A nanobody against the thioesterase YigI

A tyrosine lay beside a phenylalanine on the strands of YigI, a medium/long-chain acyl-CoA thioesterase from Dethiosulfatarculus sandiegensis, forming an aromatic patch among charged residues. Every structure and every effect on binding described here came from a computational model, not from measurement.

Target sequence: MTKQLDPQRKEYLKRDFGQGFPKDIGLIVLDAAWGKFETVLEIQPRHSQQDGFVHAGVLATMADHTMGYAAYTVAPLNGRILTIEYKINYLRPAKGKQLYCLGQVVKPGKSVIPCRAEIFSRDQDRESMLCAVALGTMTSVPEEKLS

Starting nanobody: QVQLQESGGGLVQAGGSLTLSCAVSGLTDFLYAEGWFRQAPGKEREFVAAIRPIAGTTYYTDSVKGRFTISRDNAKNTVFLQMNSLKPEDTAVYYCAARGRKANSNVDEPSDYDYWGQGTQVTVSS

This is the structural model for those sequences.
């Protein structure tokens, strides 16, 4: 039997996602499901590095936050997700109109939740290009321990 | 502009198989869902199947579960509907459709789909 994300939890996570630095970057939720989280970013000039490509830090933020919210879809309801570590590999210079990130849970642990991310870029009437991959470790901490 | 072009329709005997293809072009944004709807004479257009393009999550109406498979070749931007164990009740015009991001997460409502193909006829003879 395939696990399903509760609809009210899905809507909560979509709202919870877009705050602080991720919101300032312009990250937007596309969808959330059990063990999966999808985000998009409209590429803007402020995302650029000195040669006109999307800055590695933008991609890193996108991967990190998307993996974290993928972990939220399988974590205990009273848990808050923090990143322990992640590694990102930049496969191609990122450019174009939009970025898309798929975050996936590798193993749905209660407190340690390994995740992966894939980032694609798309330009006008061209096939999407995989531009970054990441592997990360997320941890779930009971909310009362973060005060 | 996003364009959808179906192919693969035709006449097949009951119990047979058919593969529909839908070439998607003109993309500048990542789509929320791509899917297939069908319309038999005198009936409303009904949901058949949908797929999340990159995430790969699939959805099916109950009457086709276990018989139809939706898939996507992301390198070719082409959506497929493999139809097995076809029945006369599957006779319809099949439409490829795609939708962008919206507030709702529905994949089975025709009114949420922004782009439509021209349709391809599938006829299943008994």
């Amino acid at each position: 039997m395939t696990k399903q994300l509760d609809p009210q939890r899905k809507e909560y996570l979509k709202r919870d996602f877009g705050q602080g630095f991720p919101k300032d970057i312009g990250l937007i939720v596309l969808d959330a499901a059990w063990g999966k989280f999808e985000t998009v970013l409209e590429i803007q000039p402020r995302h650029s590095q000195q040669d006109g490509f999307v800055h590695a830090g933008v991609l890193a933020t996108m991967a990190d936050h998307t993996m974290g919210y993928a972990a939220y879809t399988v974590a205990p309801l009273n848990g808050r997700i923090l990143t322990i570590e992640y590694k990102i590999n930049y496969l191609r210079p990122a450019k174009g109109k939009q970025l898309y990130c798929l975050g996936q849970v590798v193993k749905p642990g209660k407190s340690v939740i390994p995740c992966r991310a894939e980032i694609f870029s798309r330009d006008q009437d061209r096939e999407s290009m995989l531009c970054a991959v990441a592997l990360g470790t997320m941890t779930s901490v009971p909310e009362e321990k973060l005060s | 502009q996003v364009q959808l072009q179906e192919s693969g329709g035709g006449l097949v005997q009951a119990g047979g198989s058919l593969t529909l293809s839908c070439a998607v072009s003109g993309l500048t944004d990542f789509l929320y869902a791509e899917g297939w709807f069908r319309q038999a004479p005198g009936k409303e257009r009904e949901f058949v199947a949908a797929i999340r393009p990159i995430a790969g999550t699939t959805y099916y109406t109950d009457s086709v579960k276990g018989r139809f498979t939706i898939s996507r070749d992301n390198a070719k931007n082409t959506v497929f509907l493999q139809m097995n164990s076809l029945k006369p009740e599957d006779t319809a015009v099949y439409y490829c459709a795609a939708r962008g991001r919206k507030a709702n997460s529905n994949v089975d409502e025709p009114s949420d789909y922004d782009y439509w193909g021209q349709g391809t006829q599938v006829t299943v003879s008994s």

Numbering ran sequentially along each chain. Initially, binder Phe30 in CDR1 and Ile54 in CDR2 covered the patch, target Tyr100 and Phe120, while binder Arg52 formed salt bridges with target Asp31 and Glu38. Each step altered the incumbent, the best nanobody so far.

The first step changed glycine 26 to arginine, leucine 27 to tryptophan and phenylalanine 30 to tyrosine. Predicted affinity fell sharply. Binder Gly26 and Leu27 had made backbone hydrogen bonds to target Asp125, and Phe30 had nestled against the patch. The variant could not be placed reliably, perhaps because the larger side chains crowded CDR1.

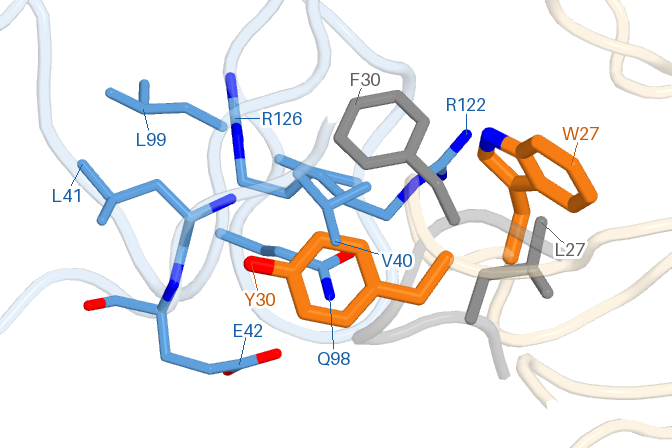
Phenylalanine 30 to tyrosine and leucine 27 to tryptophan, overlaid on the earlier pose near target Gln98 and Arg122, with old side chains gray, new ones orange and target residues blue. These views use one predicted model apiece and draw its polar contacts as dashes; only those that persist from model to model count as bonds in the text.

Changing aspartate 29 to tyrosine, arginine 52 to tyrosine and serine 105 to arginine greatly reduced predicted binding. No convincing complex emerged. Any relief of repulsion between binder Asp29 and target Glu42 may have been outweighed by losing the Arg52 salt bridges and putting a positive charge near target Lys10, the serine's hydrogen-bond partner.

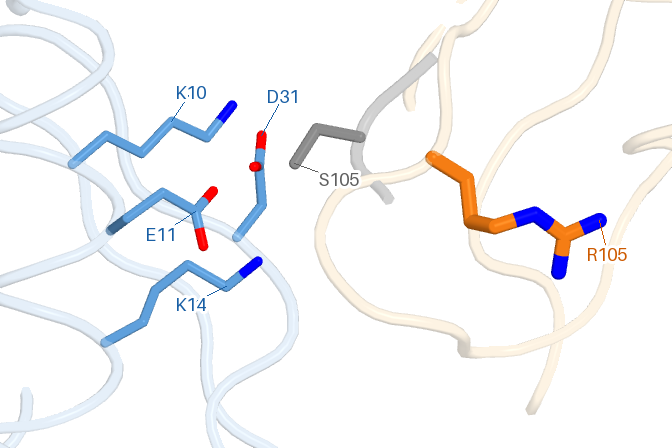
Serine 105 to arginine, overlaid near target Lys10 and Lys14.

With isoleucine 54 to methionine, predicted affinity rose substantially, and this variant became the incumbent. Both side chains rested on target Tyr100 and Phe120. The partners being the same, the gain plausibly came from fit: methionine is unbranched and flexible, and its polarizable sulfur suits aromatic rings.

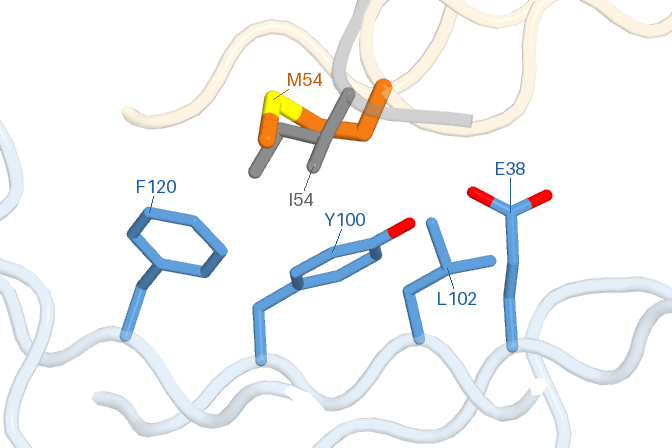
Isoleucine 54 to methionine, beside target Tyr100 and Phe120.

Arginine 52 to asparagine was predicted to destabilize the complex severely. The arginine had lain against target Leu30 and formed a salt bridge with Asp31. Short, neutral asparagine probably supplied neither the reach nor the charge, and the binding geometry became uncertain.

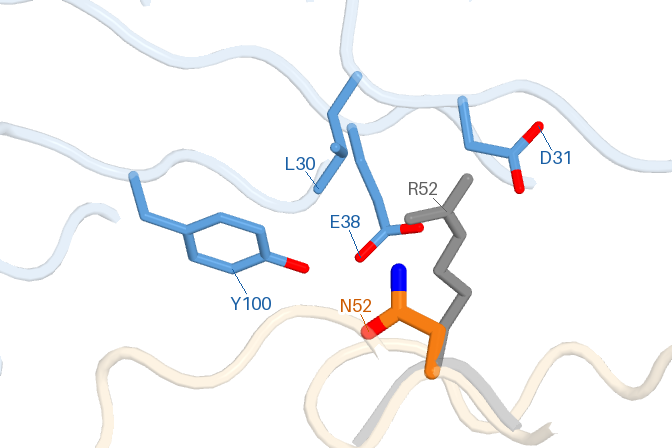
Arginine 52 to asparagine, overlaid near target Leu30 and Asp31.

Threonine 57 to serine left predicted binding essentially unchanged, so threonine stayed. It had leaned on target Ala33, whereas serine only grazed Ala33 and Lys36. The methyl group apparently contributed little.

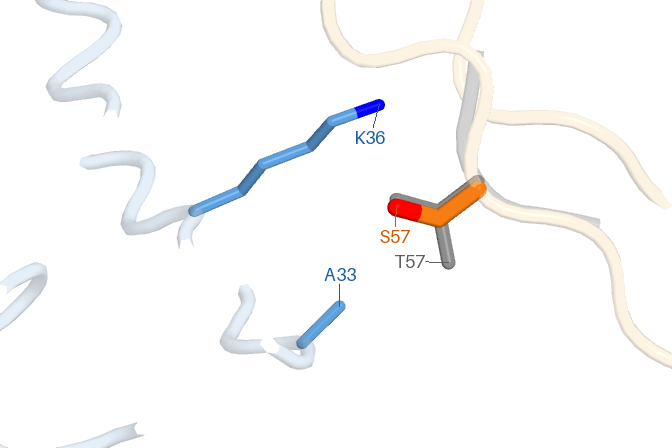
Threonine 57 to serine, beside target Ala33 and Lys36.

The next step combined methionine 54 to proline, serine 105 to alanine and glutamate 109 to lysine. Predicted affinity was far lower, with no dependable structure. The replacements removed the methionine from the patch and the hydroxyl from a serine now bonded to target Lys14 and the Leu30 backbone. Binder Glu109 had lacked a steady partner, but the effects could not be separated.

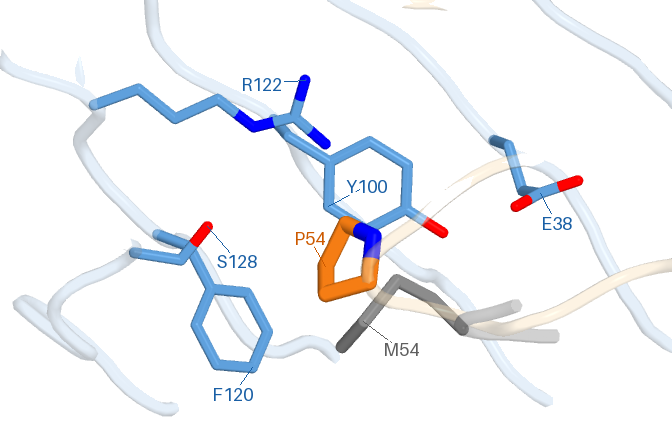
Methionine 54 to proline, beside target Tyr100 and Phe120.

After leucine 27 to tyrosine, predicted affinity was about the same, and leucine was retained. Leucine had scarcely reached target Arg122; tyrosine hydrogen-bonded to it and touched Arg126, while the backbone of binder Gly100 also engaged Arg122. The added contacts brought no evident benefit.

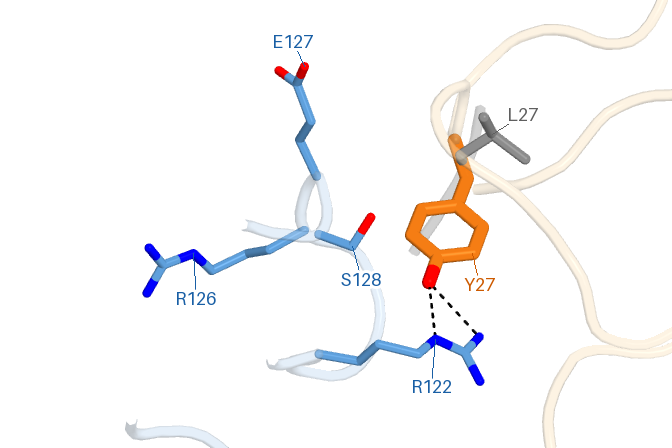
Leucine 27 to tyrosine, beside target Arg122 and Arg126.

Phenylalanine 30 to tryptophan, methionine 54 to tyrosine and serine 105 to lysine together reduced predicted binding drastically. The model found no trustworthy arrangement. Larger rings may have overfilled the space above the patch, and lysine may have repelled target Lys14, to which the serine had bonded.

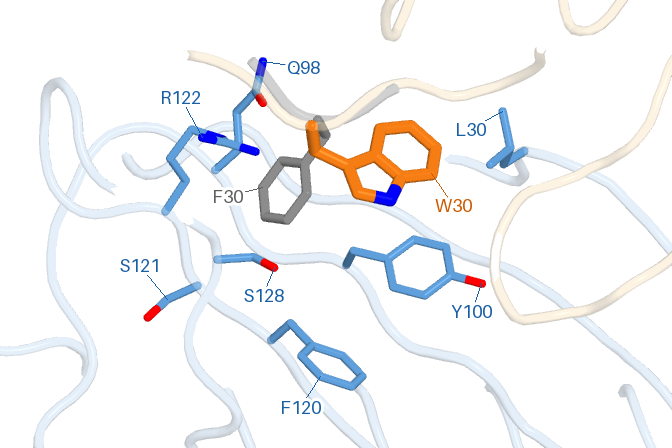
Phenylalanine 30 to tryptophan, overlaid near target Tyr100, Phe120 and Arg122.

Phenylalanine 30 to isoleucine, tyrosine 32 to leucine and alanine 103 to proline together improved predicted binding, and all were carried forward. The nanobody shifted. Its Ile30 still covered the patch and made backbone hydrogen bonds to target Arg122 and Ser128. Binder Leu32 gave up the tyrosine's hydrogen bond to target Gln98 but lay against Leu30 and Arg122.

Binder Pro103 settled on target Val40, which alanine had only brushed, and the binder's Gly100 backbone bonded to Arg122. Smaller CDR1 side chains may have let the backbone approach while proline stiffened CDR3, but no single replacement could be credited.

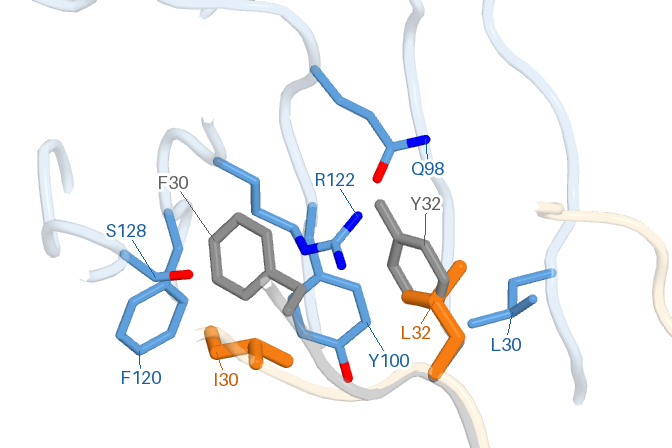
Phenylalanine 30 to isoleucine and tyrosine 32 to leucine, with the old binder overlaid, near target Leu30, Tyr100 and Arg122.

Leucine 27 to threonine, leucine 32 to alanine and alanine 55 to glycine lowered predicted affinity steeply, leaving the orientation unresolved. Binder Leu27 had no regular partner. Likelier causes were the shortening of Leu32, which had met target Leu30 and Arg122, and added flexibility at Ala55, which had touched target Glu38 and bonded through its backbone to Lys36.

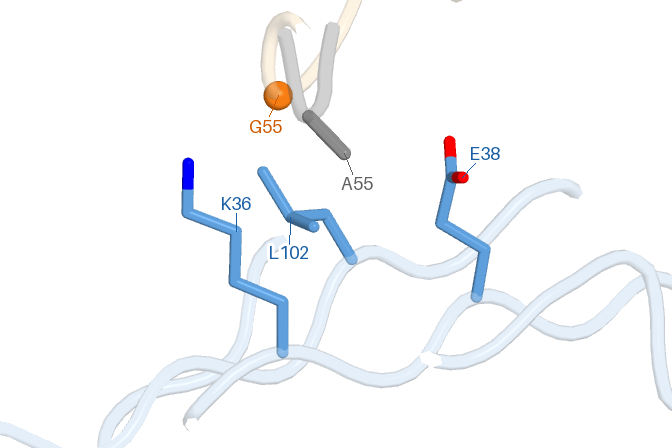
Alanine 55 to glycine, overlaid near target Lys36 and Glu38.

Isoleucine 30 to phenylalanine, leucine 32 to serine and asparagine 106 to aspartate were predicted to destabilize the complex greatly. In a shifted pose, phenylalanine met target Arg122 instead of the patch, and serine hardly reached target Leu30. Unlike the asparagine, aspartate paired with target Lys14, but it also approached the like-charged Glu11. Hydrogen bonds from binder Tyr59 to target Lys10 and from binder Gly100 to Arg122 disappeared. Restoring an earlier residue had not restored its contacts.

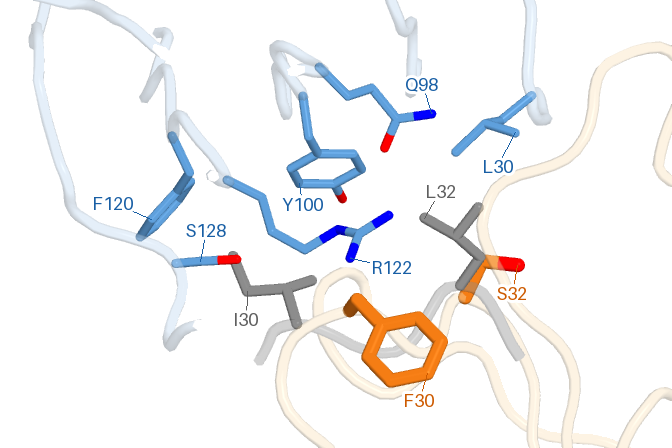
Isoleucine 30 to phenylalanine and leucine 32 to serine, near target Leu30, Phe120 and Arg122.

With leucine 32 to isoleucine, arginine 52 to glycine and tyrosine 59 to aspartate, predicted affinity was much lower and no clear binding mode remained. Binder Arg52 and Tyr59 had both engaged target Asp31. Removing them and placing another carboxylate nearby probably turned attraction into repulsion.

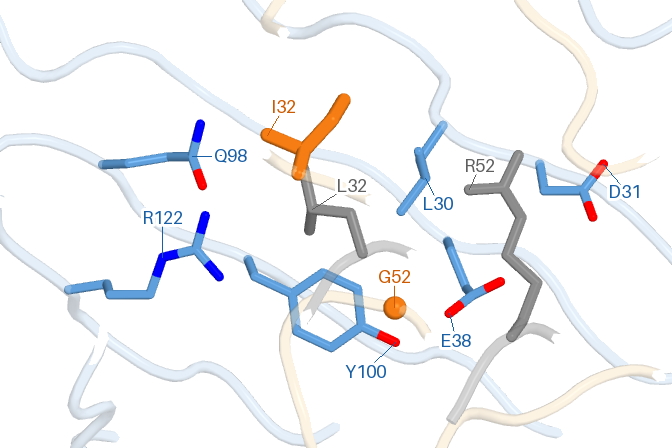
Leucine 32 to isoleucine and arginine 52 to glycine, near target Leu30 and Asp31.

Another step joined leucine 32 to serine, threonine 57 to serine and asparagine 106 to aspartate. Predicted binding was heavily reduced. Binder Ser32 still touched target Leu30, but the nanobody moved, and its Ile30 lost packing against target Phe120 and Ser128 and its bond to Arg122. Binder Asp106 again neared target Glu11. Since serine 57 had earlier been tolerated alone, the other replacements were the likelier causes.

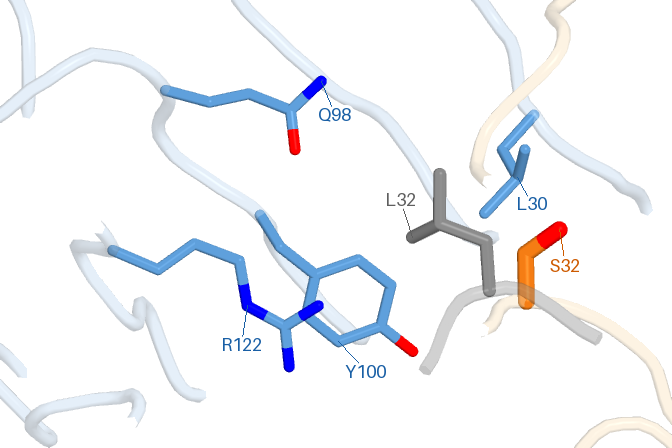
Leucine 32 to serine, beside target Leu30 and Arg122.

Proline 103 to arginine produced a large fall in predicted affinity, and the complex could not be modelled with confidence. Proline had sat on target Val40. Because alanine had also been accommodated, this nonpolar spot seemed to suit a compact residue better than a long, charged one.

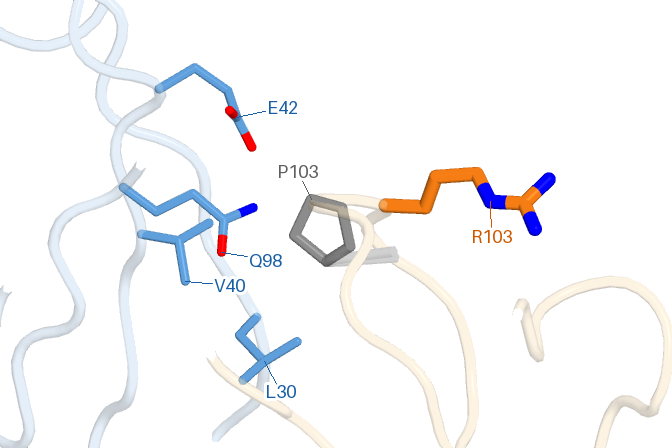
Proline 103 to arginine, beside target Val40 and Glu42.

Isoleucine 30 to leucine, leucine 32 to lysine and proline 103 to phenylalanine left predicted affinity far lower. The old residues had covered the patch and target Leu30, Arg122 and Val40. Lysine beside Arg122 and extra bulk over Val40 were plausible liabilities, though no reliable structure confirmed either.

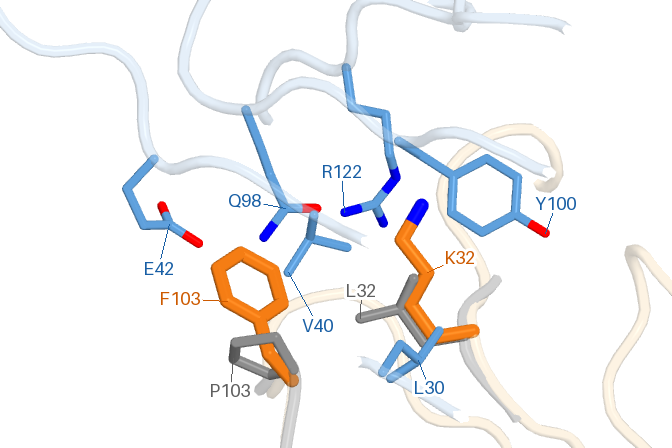
Proline 103 to phenylalanine and leucine 32 to lysine, overlaid near target Leu30, Val40 and Arg122.

Tyrosine 59 to asparagine sharply reduced predicted binding. Tyrosine had hydrogen-bonded to target Lys10 and Asp31, whereas asparagine merely skimmed Asp31. Although polar, it was apparently too short, and a new bond from binder Arg52 to the target Leu30 backbone did not compensate.

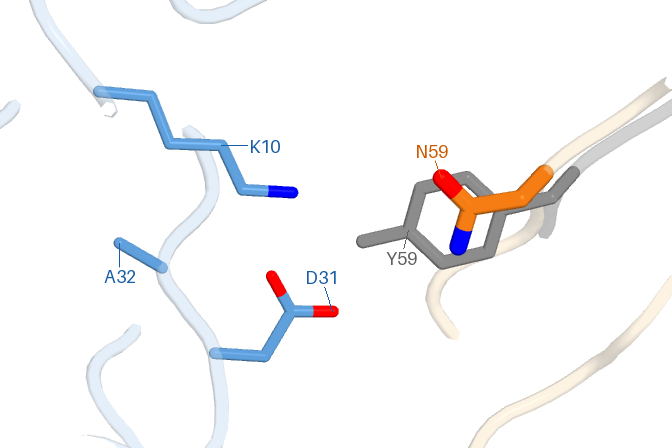
Tyrosine 59 to asparagine, beside target Lys10 and Asp31.

Tyrosine 59 to isoleucine, glycine 100 to isoleucine and proline 103 to phenylalanine were predicted to destabilize the complex strongly. Binder Ile100 kept the backbone bond to target Arg122, and Phe103 reached target Val40 and Gln98, but Ile59 lost the tyrosine's hydrogen bonds. As the pose shifted, binder Ile30 lost its bond to Arg122 and Leu32 left target Leu30, suggesting that the disturbance had spread.

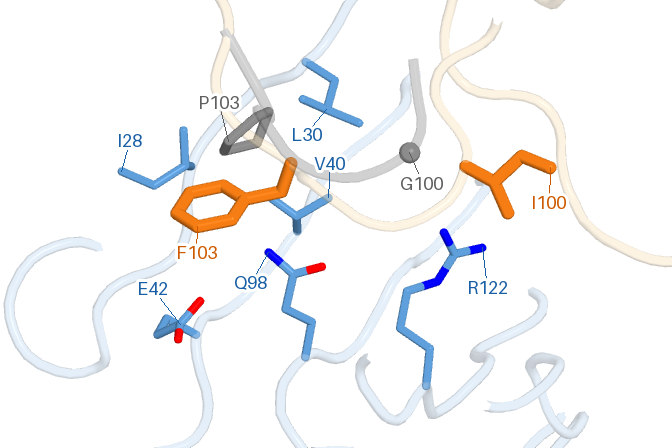
Proline 103 to phenylalanine and glycine 100 to isoleucine, near target Val40, Gln98 and Arg122.

The best design overall carried isoleucine 54 to methionine, phenylalanine 30 to isoleucine, tyrosine 32 to leucine and alanine 103 to proline. Its interface was confidently modelled, and its predicted affinity was far higher than at the start.

Final nanobody: QVQLQESGGGLVQAGGSLTLSCAVSGLTDILLAEGWFRQAPGKEREFVAAIRPMAGTTYYTDSVKGRFTISRDNAKNTVFLQMNSLKPEDTAVYYCAARGRKPNSNVDEPSDYDYWGQGTQVTVSS

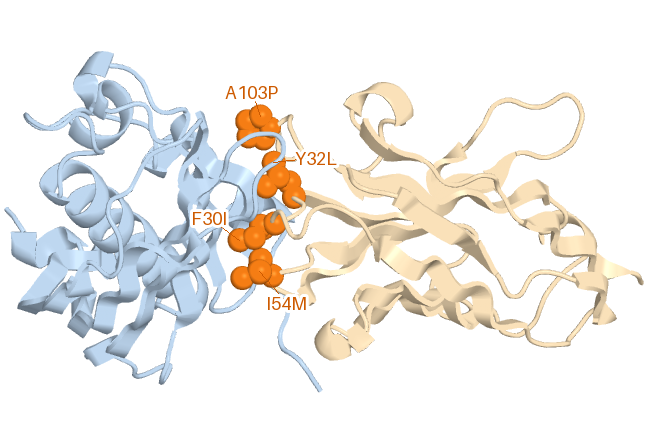
The whole final complex, with the target pale blue, the binder pale orange and side chains that differ from the start as orange spheres.

The predictions favored aliphatic side chains over target Tyr100 and Phe120, most clearly methionine at binder position 54. Isoleucine 30 was favored as part of a set, with leucine 32 against target Leu30 and Arg122 and compact proline 103 on Val40. Beside this packing, target Asp31 called for long polar partners, binder Arg52 and Tyr59, while target Arg122 was held by binder Asp29 and the backbone at positions 30 and 100.

Binder positions 27 and 57 tolerated the single replacements tried. The predictions argued directly against shortening residues 52 or 59 and against arginine at 103. Less certainly, because the replacements came in groups, they disfavored larger rings at 30 and 54, small or charged residues at 32, and positive charge at 105 near the target's lysines.